# Mutating an antibody Fv against an RNase H type-1 domain-containing protein

We began with an antibody Fv lying across a mostly helical face of its target, an RNase H type-1 domain-containing protein from Eubacteriales. Every structure and change in binding here was computed, and none was measured at the bench.

The target: MVIETKFDSIAEIAGLQRMAQTVDEQVLLRAPQSNILVDAKSFLGLFTLDFSKPVEVVTDSVYVIRQLEIASRRKAAVR

The starting design: VH: QVQLVQSGAEVKKPGASVKVSCKASGYTDDGEGWHWVRQAPGQGLEWMGYIPADYDHPKYNEKFKGKATMTSDTSASTAYMELSSLRSDDTAVYYCARDSFLDGQAYYWGQGTTVTVSS VL: DIVMTQSPSTLSASVGDRVTITCKASQSIFIQLAWYQQKPGKAPKLLISDASNLHSGVPSRFSGSGSGTEFTLTISSLQPDDFATYFCQQFLIPPYTFGQGTKLEIK

This is the structural model for those sequences.
């Protein structure tokens, strides 16, 4: 499953890495125009992505998908 | 505000076991990991392991494998840690903590549960 | 395991002083570090996440800096409420180890 997500801070990116470490499923990232997949469990790999733009989260983890959706809705609710 | 309320102090004899509970109250629907941390008297903090909410695969500090068993009950917003085969050097305060991942990471700590192991 | 080493172990200071506590990691942890304050008989309290991110409700006299292997917690003007023990914790790789602590005492 692929979800487009915008990470607005280094804290959110670090949070993604920790969340990804809590699950057994792969959690991968890519830029929308790229075929290169980066492992979200590896903080070093995350430095290869441009987070000034939305990125795609590629995972089969229902837990991770749910948490990304909750976080997105919470941002939309805050002014 | 999320509050974590832990079960009360326990006095145990060597060889017994104890199960500490940690209940989240107030409001939380964040993605969380339940961490467990111990602090022996006059000592620093030791991370014991974590278990994600809605996930049945705890991850332990190797030091505590076989000693600690972590479980959770998502419907009750409660985590548990059982310590087996207690020894006097298991005497410590045991804390639970919650981690709010994508929300700028906030760690909420329980008040601690004192476990005293003495003959 | 990643070893976290704090310095100093004990620091004596006066109200109004600028104090700095350091935490060194045995390998790069990037920015995956938190700082905690603990008062006697109380649970630790989060001050700083991700090396420099001030937690909500923490006074602005607290700041964190560093990346890689060396991190600092700074209190710009020490207040009476700040006498406590301070811990760092890394969050890169389990086990998420703590530093041994720094006790900040009144001079």
């Amino acid at each position: 499953m692929v979800i487009e997500t915008k990470f607005d801070s280094i804290a959110e990116i670090a949070g993604l890495q920790r969340m990804a470490q809590t699950v057994d499923e792969q959690v991968l990232l890519r830029a929308p125009q790229s075929n290169i997949l980066v492992d979200a469990k590896s903080f070093l790999g995350l430095f290869t992505l441009d987070f000034s733009k939305p990125v795609e989260v590629v995972t089969d983890s229902v837990y991770v998908i749910r948490q990304l959706e909750i976080a997105s809705r919470r941002k939309a609710a805050v002014r | 505000q999320v509050q974590l309320v832990q079960s009360g102090a326990e006095v145990k004899k060597p060889g017994a076991s104890v199960k500490v509970s940690c209940k989240a109250s107030g409001y939380t629907d964040d993605g969380e990991g339940w961490h467990w941390v111990r602090q022996a008297p006059g000592q620093g903090l030791e991370w014991m392991g974590y278990i994600p909410a809605d996930y049945d695969h705890p991850k332990y500090n190797e030091k505590f494998k076989g000693k600690a068993t972590m479980t959770s009950d998502t419907s009750a917003s409660t985590a548990y840690m059982e310590l087996s085969s207690l020894r006097s050097d298991d005497t410590a305060v045991y804390y639970c903590a919650r981690d709010s991942f994508l929300d700028g990471q906030a760690y909420y700590w329980g008040q601690g549960t004192t476990v005293t192991v003495s003959s | 395991d990643i070893v976290m080493t704090q310095s100093p172990s004990t620091l004596s200071a006066s109200v109004g002083d600028r104090v700095t506590i350091t935490c060194k990691a045995s390998q790069s942890i990037f920015i995956q570090l938190a700082w905690y304050q603990q008062k006697p008989g109380k649970a630790p309290k989060l001050l700083i996440s991700d090396a420099s991110n001030l937690h909500s409700g923490v006074p602005s006299r607290f700041s964190g800096s560093g990346s890689g292997t060396e991190f600092t917690l700074t209190i710009s003007s020490l207040q009476p409420d700040d006498f406590a023990t301070y811990f760092c914790q890394q969050f890169l790789i389990p086990p998420y180890t703590f530093g041994q602590g720094t006790k900040l005492e009144i001079k």

I'll mark antibody residues HC or LC, for heavy or light chain, and leave target residues unprefixed. Numbering runs sequentially along each chain.

In the middle of the site, R18 was surrounded by HC D99, HC Q105, LC D50 and LC F91, while HC F101 lay against G15 and M19. HC Y55 met the loop from V23 to E25, and heavy-chain aspartates paired with R66 and R74. LC F30 covered a hydrophobic patch made of F43, L44 and F47. Each round started from the best design so far.

## Round 1: HC Y55L

We opened with HC Y55L, and the predicted verdict was destabilizing for binding. The tyrosine, in CDR-H2, had rested against V23 and hydrogen-bonded to E25 and the backbone of D24. The variant could not be placed reliably, but a leucine side chain cannot make those bonds, which probably mattered. The tyrosine stayed.

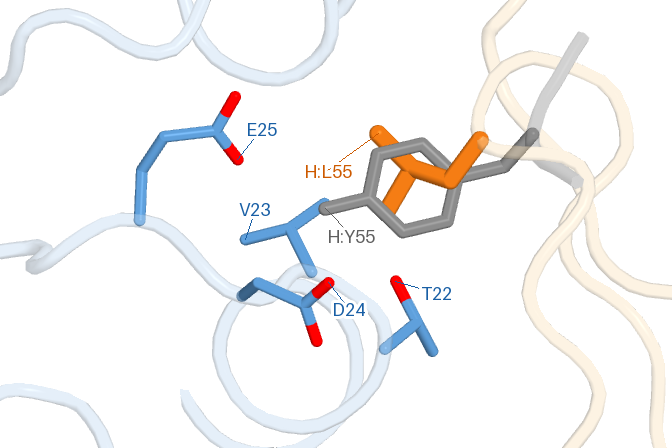
HC Y55L laid onto the earlier pose near V23, D24 and E25, with the old side chain gray, the new one orange and target residues blue. Here and below, any dashes link polar atoms that lie close in one sampled model; the discussion ignores those that don't recur across predictions.

## Round 2: HC Y55L and HC Q105D

With HC Y55L and HC Q105D together, predicted affinity went down. The glutamine, in CDR-H3, had lain along R18 and hydrogen-bonded to it. You might expect aspartate to suit an arginine, but no dependable pose emerged, and nothing suggested that it made up for losing the tyrosine. We kept neither mutation.

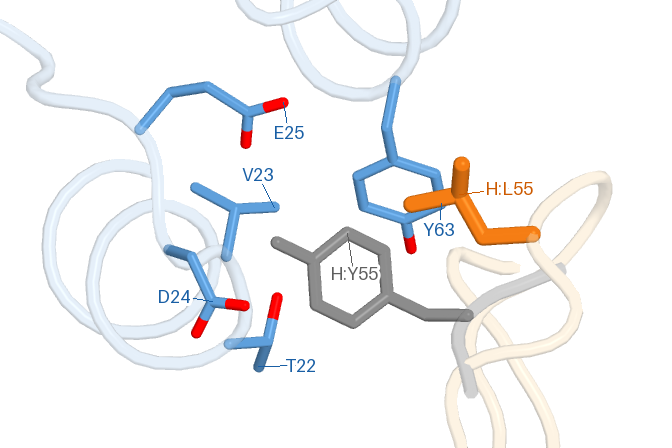
HC Y55L with target residues T22 to E25 and Y63.

## Round 3: HC D29G and HC Y107T

As for HC D29G with HC Y107T, modelled binding was essentially unaffected. The CDR-H1 aspartate had only grazed I70, and glycine made no lasting contact. Neither residue at HC 107, in CDR-H3, engaged the target. There was apparently little to lose, and we stayed with the starting design.

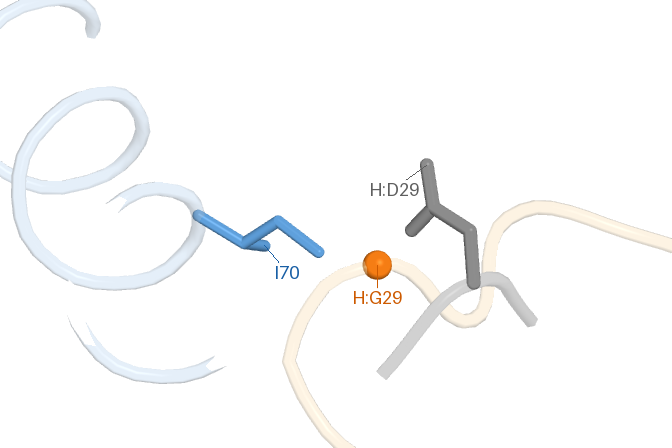
HC D29G beside target I70.

## Round 4: LC F30M

The mutation LC F30M was computed to destabilize binding. This CDR-L1 phenylalanine had covered F43, L44 and F47. Methionine is also hydrophobic, but its flexible chain may match an aromatic patch less well than a flat ring does. The pose was too uncertain to check that, and the mutation was dropped.

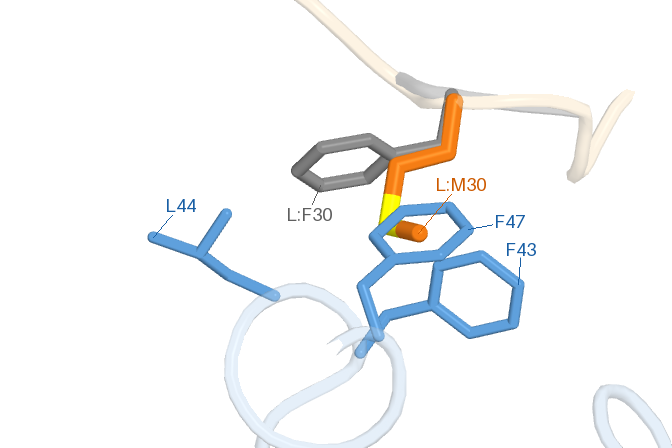
LC F30M laid onto the earlier pose, with target F43, L44 and F47.

## Round 5: HC Y50W and HC F101S

For HC Y50W with HC F101S, expected affinity fell. The CDR-H2 tyrosine had touched T22, and the CDR-H3 phenylalanine had covered G15 and M19. Tryptophan may have crowded its site, or serine may have left hydrophobic surface bare. With no trustworthy pose we couldn't tell, and both were discarded.

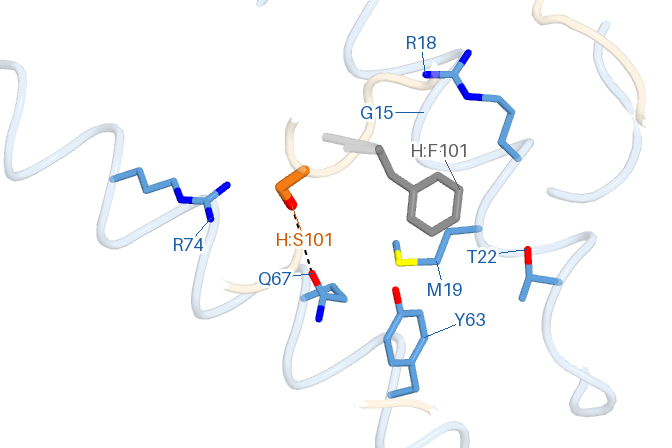
HC F101S among target residues including G15, R18, M19 and Y63.

## Round 6: HC G33L and HC D99E

When it came to HC G33L and HC D99E, predicted binding improved. In CDR-H1, leucine reached T22 where glycine had made no regular contact. In CDR-H3, glutamate preserved the aspartate's salt bridge to R18, and HC F101 now also met Y63. Fuller packing plausibly helped, though we couldn't divide the credit. Both mutations went forward.

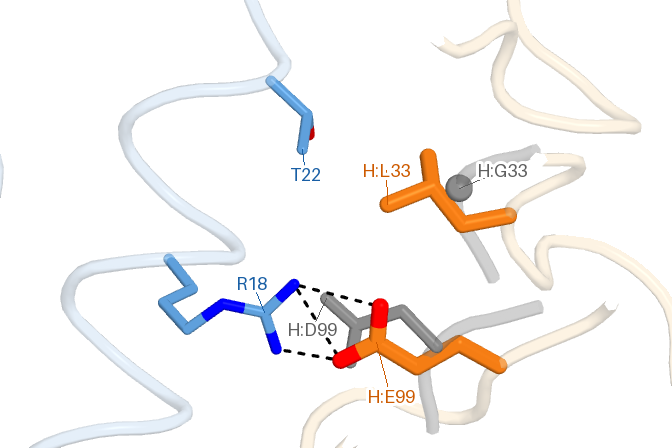
HC D99E and HC G33L with target R18 and T22.

## Round 7: LC F30M

LC F30M returned on this new background, and the prediction was that it destabilized binding. This time we had a pose to inspect. Phenylalanine had spanned F43 and F47, whereas methionine reached only F43. That supported the idea that the patch suited a broad ring, and the phenylalanine remained.

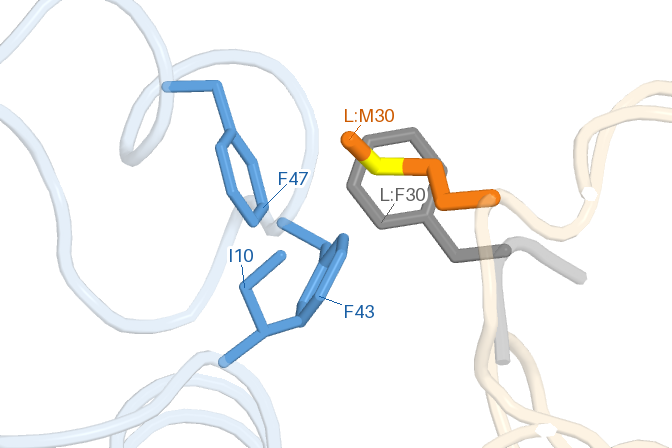
LC F30M with target I10, F43 and F47.

## Round 8: HC P52S, HC D54E, HC D103T and LC D50E

Combining HC P52S, HC D54E, HC D103T and LC D50E sent predicted affinity sharply down. In CDR-H2, HC P52 and HC D54 had leaned on Y63, the latter also pairing with R66. HC D103 in CDR-H3 had paired with R74, and LC D50 in CDR-L2 had touched A11.

Threonine removed a charge, and the longer glutamates may have fitted poorly. The variant had no reliable placement, so the cause stayed open, and we kept none of the four.

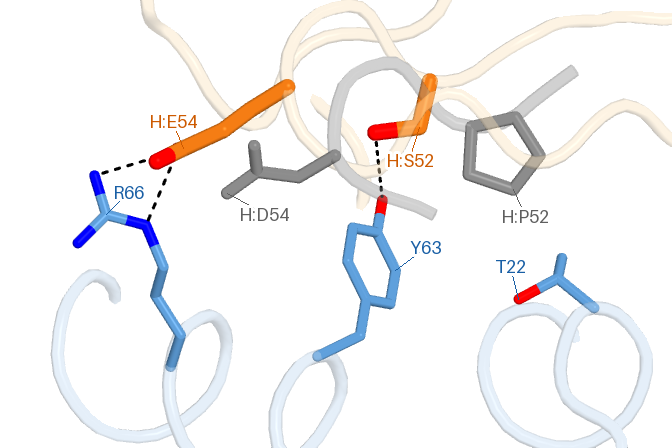
HC D54E and HC P52S with target T22, Y63 and R66.

## Round 9: HC H57K and LC I93N

In the case of HC H57K and LC I93N, computed binding improved. In CDR-H2, the histidine's hydrogen bond to D24 became a lysine salt bridge. In CDR-L3, asparagine hydrogen-bonded to Q21 where isoleucine had been idle, and LC Y96 gained a bond to Q21 too. Either polar match could have helped, and the pair joined the best design so far.

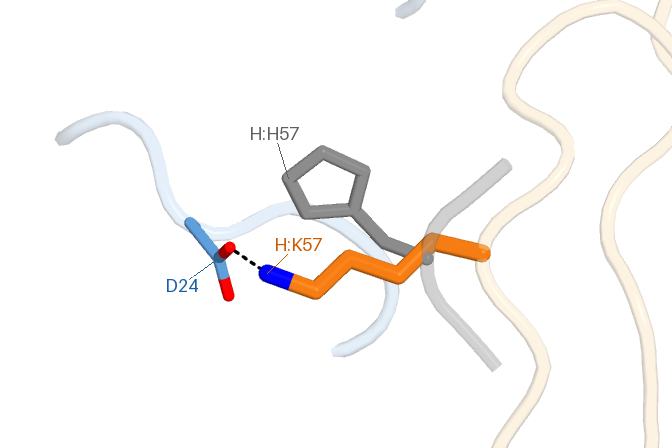
HC H57K beside target D24.

## Round 10: HC Y50D and LC L92K

For HC Y50D plus LC L92K, the modelled verdict was destabilizing for binding. HC 50 traded its contact with T22 for a salt bridge to R66. LC 92, in CDR-L3, traded a backbone hydrogen bond to Q21 for salt bridges to D24 and E25. But the antibody now sat differently, so these attractive pairs seem to have come at the expense of a better overall fit. We left both behind.

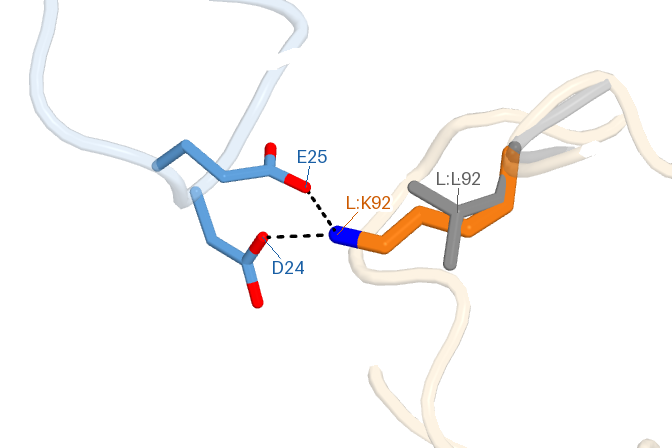
LC L92K with target D24 and E25, the old binder laid onto the new pose.

## Round 11: HC G104I

With HC G104I alone, predicted affinity went up. This CDR-H3 glycine had made no persistent contact, and isoleucine just brushed A11 and R18. So light a touch hardly explained the gain. Perhaps the branched residue also restrained the loop in a useful shape. We carried it forward.

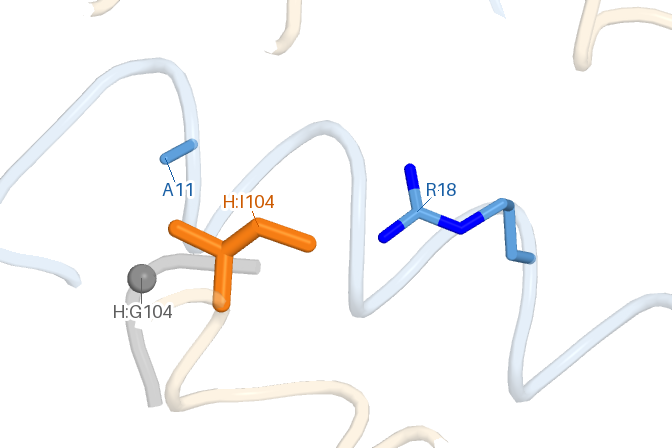
HC G104I near target A11 and R18.

## Round 12: HC P52L and HC P58I

On the question of HC P52L and HC P58I, both in CDR-H2, modelled binding improved. Leucine met Y63 as proline had, and HC 58 stayed out of contact.

The differences lay elsewhere. HC D29 gained a salt bridge to R74, HC D30 gained one to R66, and HC Y55 settled against E25. Meanwhile HC E32 and HC S100 let go of R74, and HC L33 left T22. Replacing the prolines may have let the loops resettle. Both mutations were kept.

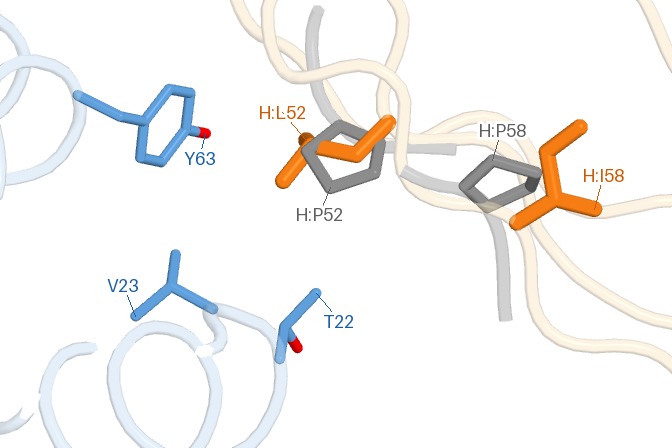
HC P52L and HC P58I with target T22, V23 and Y63.

## Round 13: HC I104L and LC Y96R

The pair HC I104L and LC Y96R was predicted to be destabilizing for binding. The isoleucine by now rested on A11, while leucine only skimmed R18. In CDR-L3, a tyrosine at the edge of Q21 became an arginine close to R18, where repulsion was possible. LC Q32 gained a hydrogen bond to R18, but HC D103 lost R74 and LC L92 lost its bond to Q21. Those losses may have mattered as much as the charge. Neither mutation stayed.

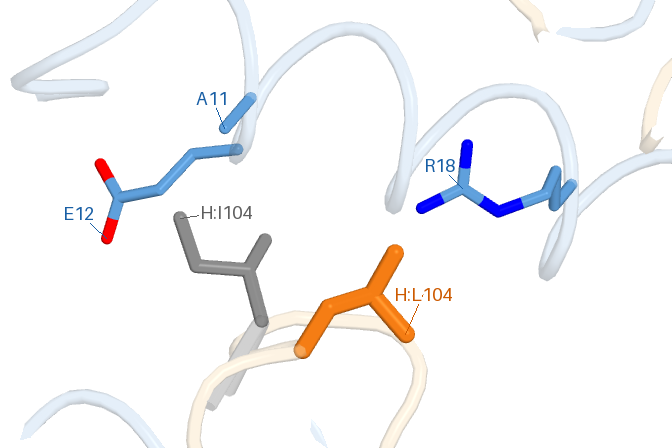
HC I104L with target A11, E12 and R18.

## Round 14: HC F101I and LC F91P

After HC F101I and LC F91P, computed affinity dropped steeply. HC F101 had stretched across R18, M19, T22 and Y63. Isoleucine met G15, R18 and M19 but fell short of the others. Proline kept the contact with R18 at LC 91, though it may have strained CDR-L3.

HC Y55 also left V23 for V62 and lost its hydrogen bonds to D24 and E25. Renewed bonds from HC E32 and HC S100 to R74 evidently didn't compensate, and we dropped the pair.

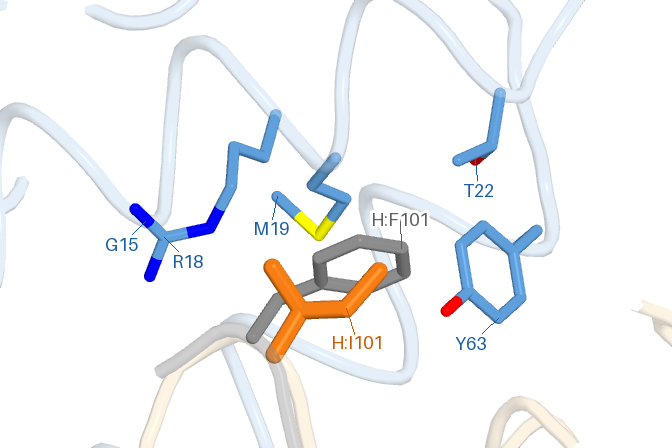
HC F101I with target G15, R18, M19, T22 and Y63.

## Round 15: HC Y55R, HC F101H, HC L102D and HC D103W

As for HC Y55R, HC F101H, HC L102D and HC D103W, predicted binding suffered badly. Arginine reduced the tyrosine's broad hold on the loop to a salt bridge with E25, and histidine lay against R74, away from the phenylalanine's site. HC L102 had nestled among L16, M19, Q67, L68 and A71, but aspartate found no stable partner.

The pose shifted, with tryptophan occupying much of the leucine's old site and the salt bridge from HC 103 to R74 gone. The cost of burying a charge may have contributed. All four were discarded.

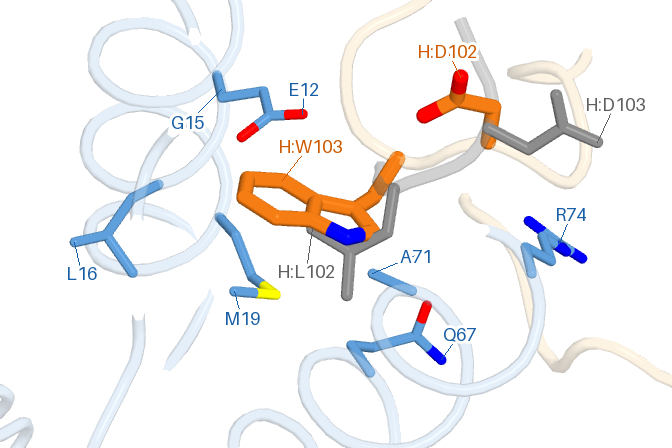
HC D103W and HC L102D near target L16, M19, Q67, A71 and R74, the old binder laid onto the new pose.

## Round 16: HC A53P, HC A106S, LC H55L and LC F91K

For HC A53P, HC A106S, LC H55L and LC F91K, the computed verdict was stabilizing for binding. The first three, in CDR-H2, CDR-H3 and CDR-L2, made no sustained contact before or after. Lysine lay along R18 as phenylalanine had, bringing like charges together.

HC D54 gained contact with Y63 and LC Q32 hydrogen-bonded to R18, but the salt bridges from HC K57 to D24 and HC E99 to R18 disappeared. These contacts didn't explain the improvement. All four entered the best design so far.

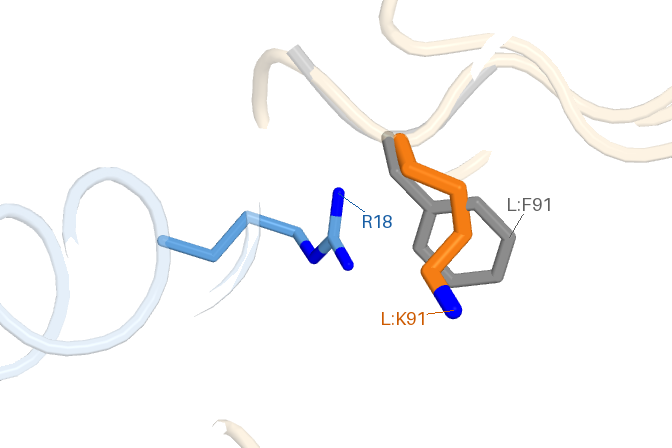
LC F91K beside target R18.

## Round 17: HC F101L and LC F30Y

With HC F101L and LC F30Y, expected affinity went down. Leucine held R18 and M19 but gave up T22 and Y63, while tyrosine preserved the contacts with F43 and L44. Elsewhere, LC D50 met A11 and LC Q32 lost its bond to R18. The shorter reach at HC 101 looked the likelier cause, and we kept neither.

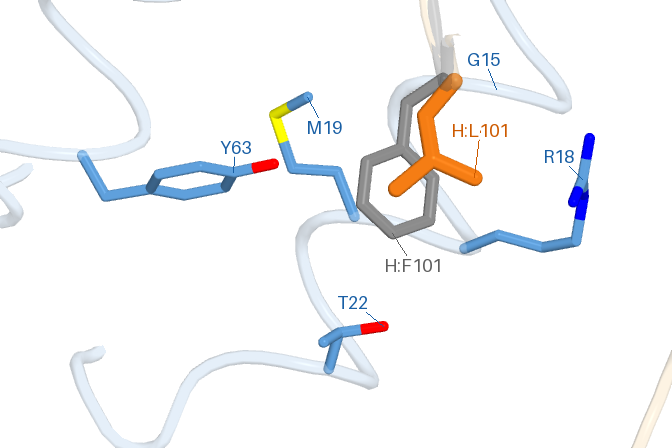
HC F101L with target R18, M19, T22 and Y63.

## Round 18: LC F30Y and LC N93L

In the case of LC F30Y with LC N93L, predicted binding was about unchanged. Tyrosine again covered F43 and L44. The asparagine had by then been only just in reach of Q21, so leucine's lack of contact probably cost little. This strengthened the suspicion against HC F101L in the previous round, without isolating it. The best design so far stood.

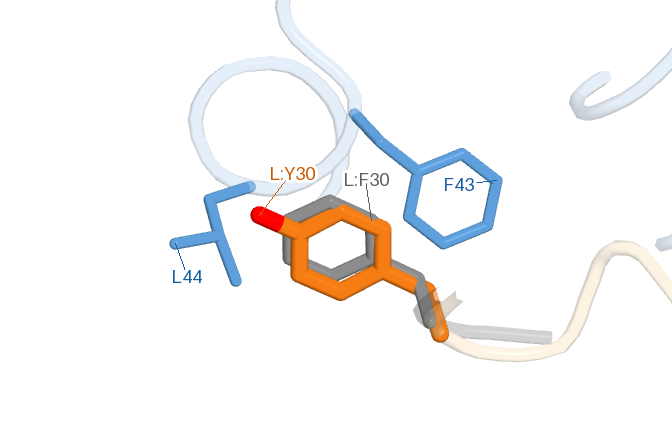
LC F30Y with target F43 and L44.

## The final design

The overall best came from round 16, with a confidently modelled interface and far better predicted binding than the start. Its HC carried G33L, P52L, A53P, H57K, P58I, D99E, G104I and A106S, and its LC carried H55L, F91K and I93N.

Its sequence: VH: QVQLVQSGAEVKKPGASVKVSCKASGYTDDGELWHWVRQAPGQGLEWMGYILPDYDKIKYNEKFKGKATMTSDTSASTAYMELSSLRSDDTAVYYCARESFLDIQSYYWGQGTTVTVSS VL: DIVMTQSPSTLSASVGDRVTITCKASQSIFIQLAWYQQKPGKAPKLLISDASNLLSGVPSRFSGSGSGTEFTLTISSLQPDDFATYFCQQKLNPPYTFGQGTKLEIK

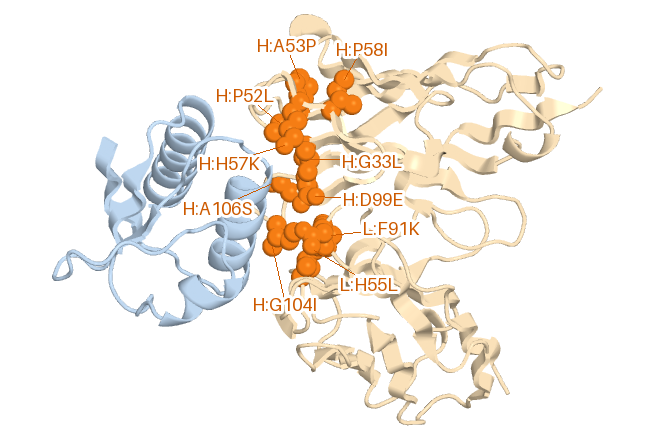
The whole final complex, with the target pale blue, the binder pale orange and side chains that differ from the start as orange spheres.

## What this target wanted from a binder

Above all, the predictions favored three aromatic anchors. These were tyrosine at HC 55, for packing and hydrogen bonds along V23 to E25; phenylalanine at HC 101, reaching from R18 and M19 to T22 and Y63; and a ring at LC 30 against F43 and L44, where tyrosine also seemed acceptable. Every variant that replaced HC F101 fared worse, although each carried other mutations.

Around those anchors, the favored designs kept leucine at HC 102 in its largely hydrophobic site, with acids at HC 30, HC 103 and LC 50 facing R66, R74 and R18. LC Q32 supplied hydrogen bonds to Q17 and R18. Isoleucine in place of glycine at HC 104 was the only gain traced to a single mutation, so the rest, including the lysine beside R18, earned support only as groups.

The predictions argued against giving up the aromatic rings, and they cast doubt on putting charge into the HC 102 site. They also warned against prizing salt bridges for their own sake: variants that gained them while moving the antibody did worse, and the best design had given some up while keeping its anchors in place.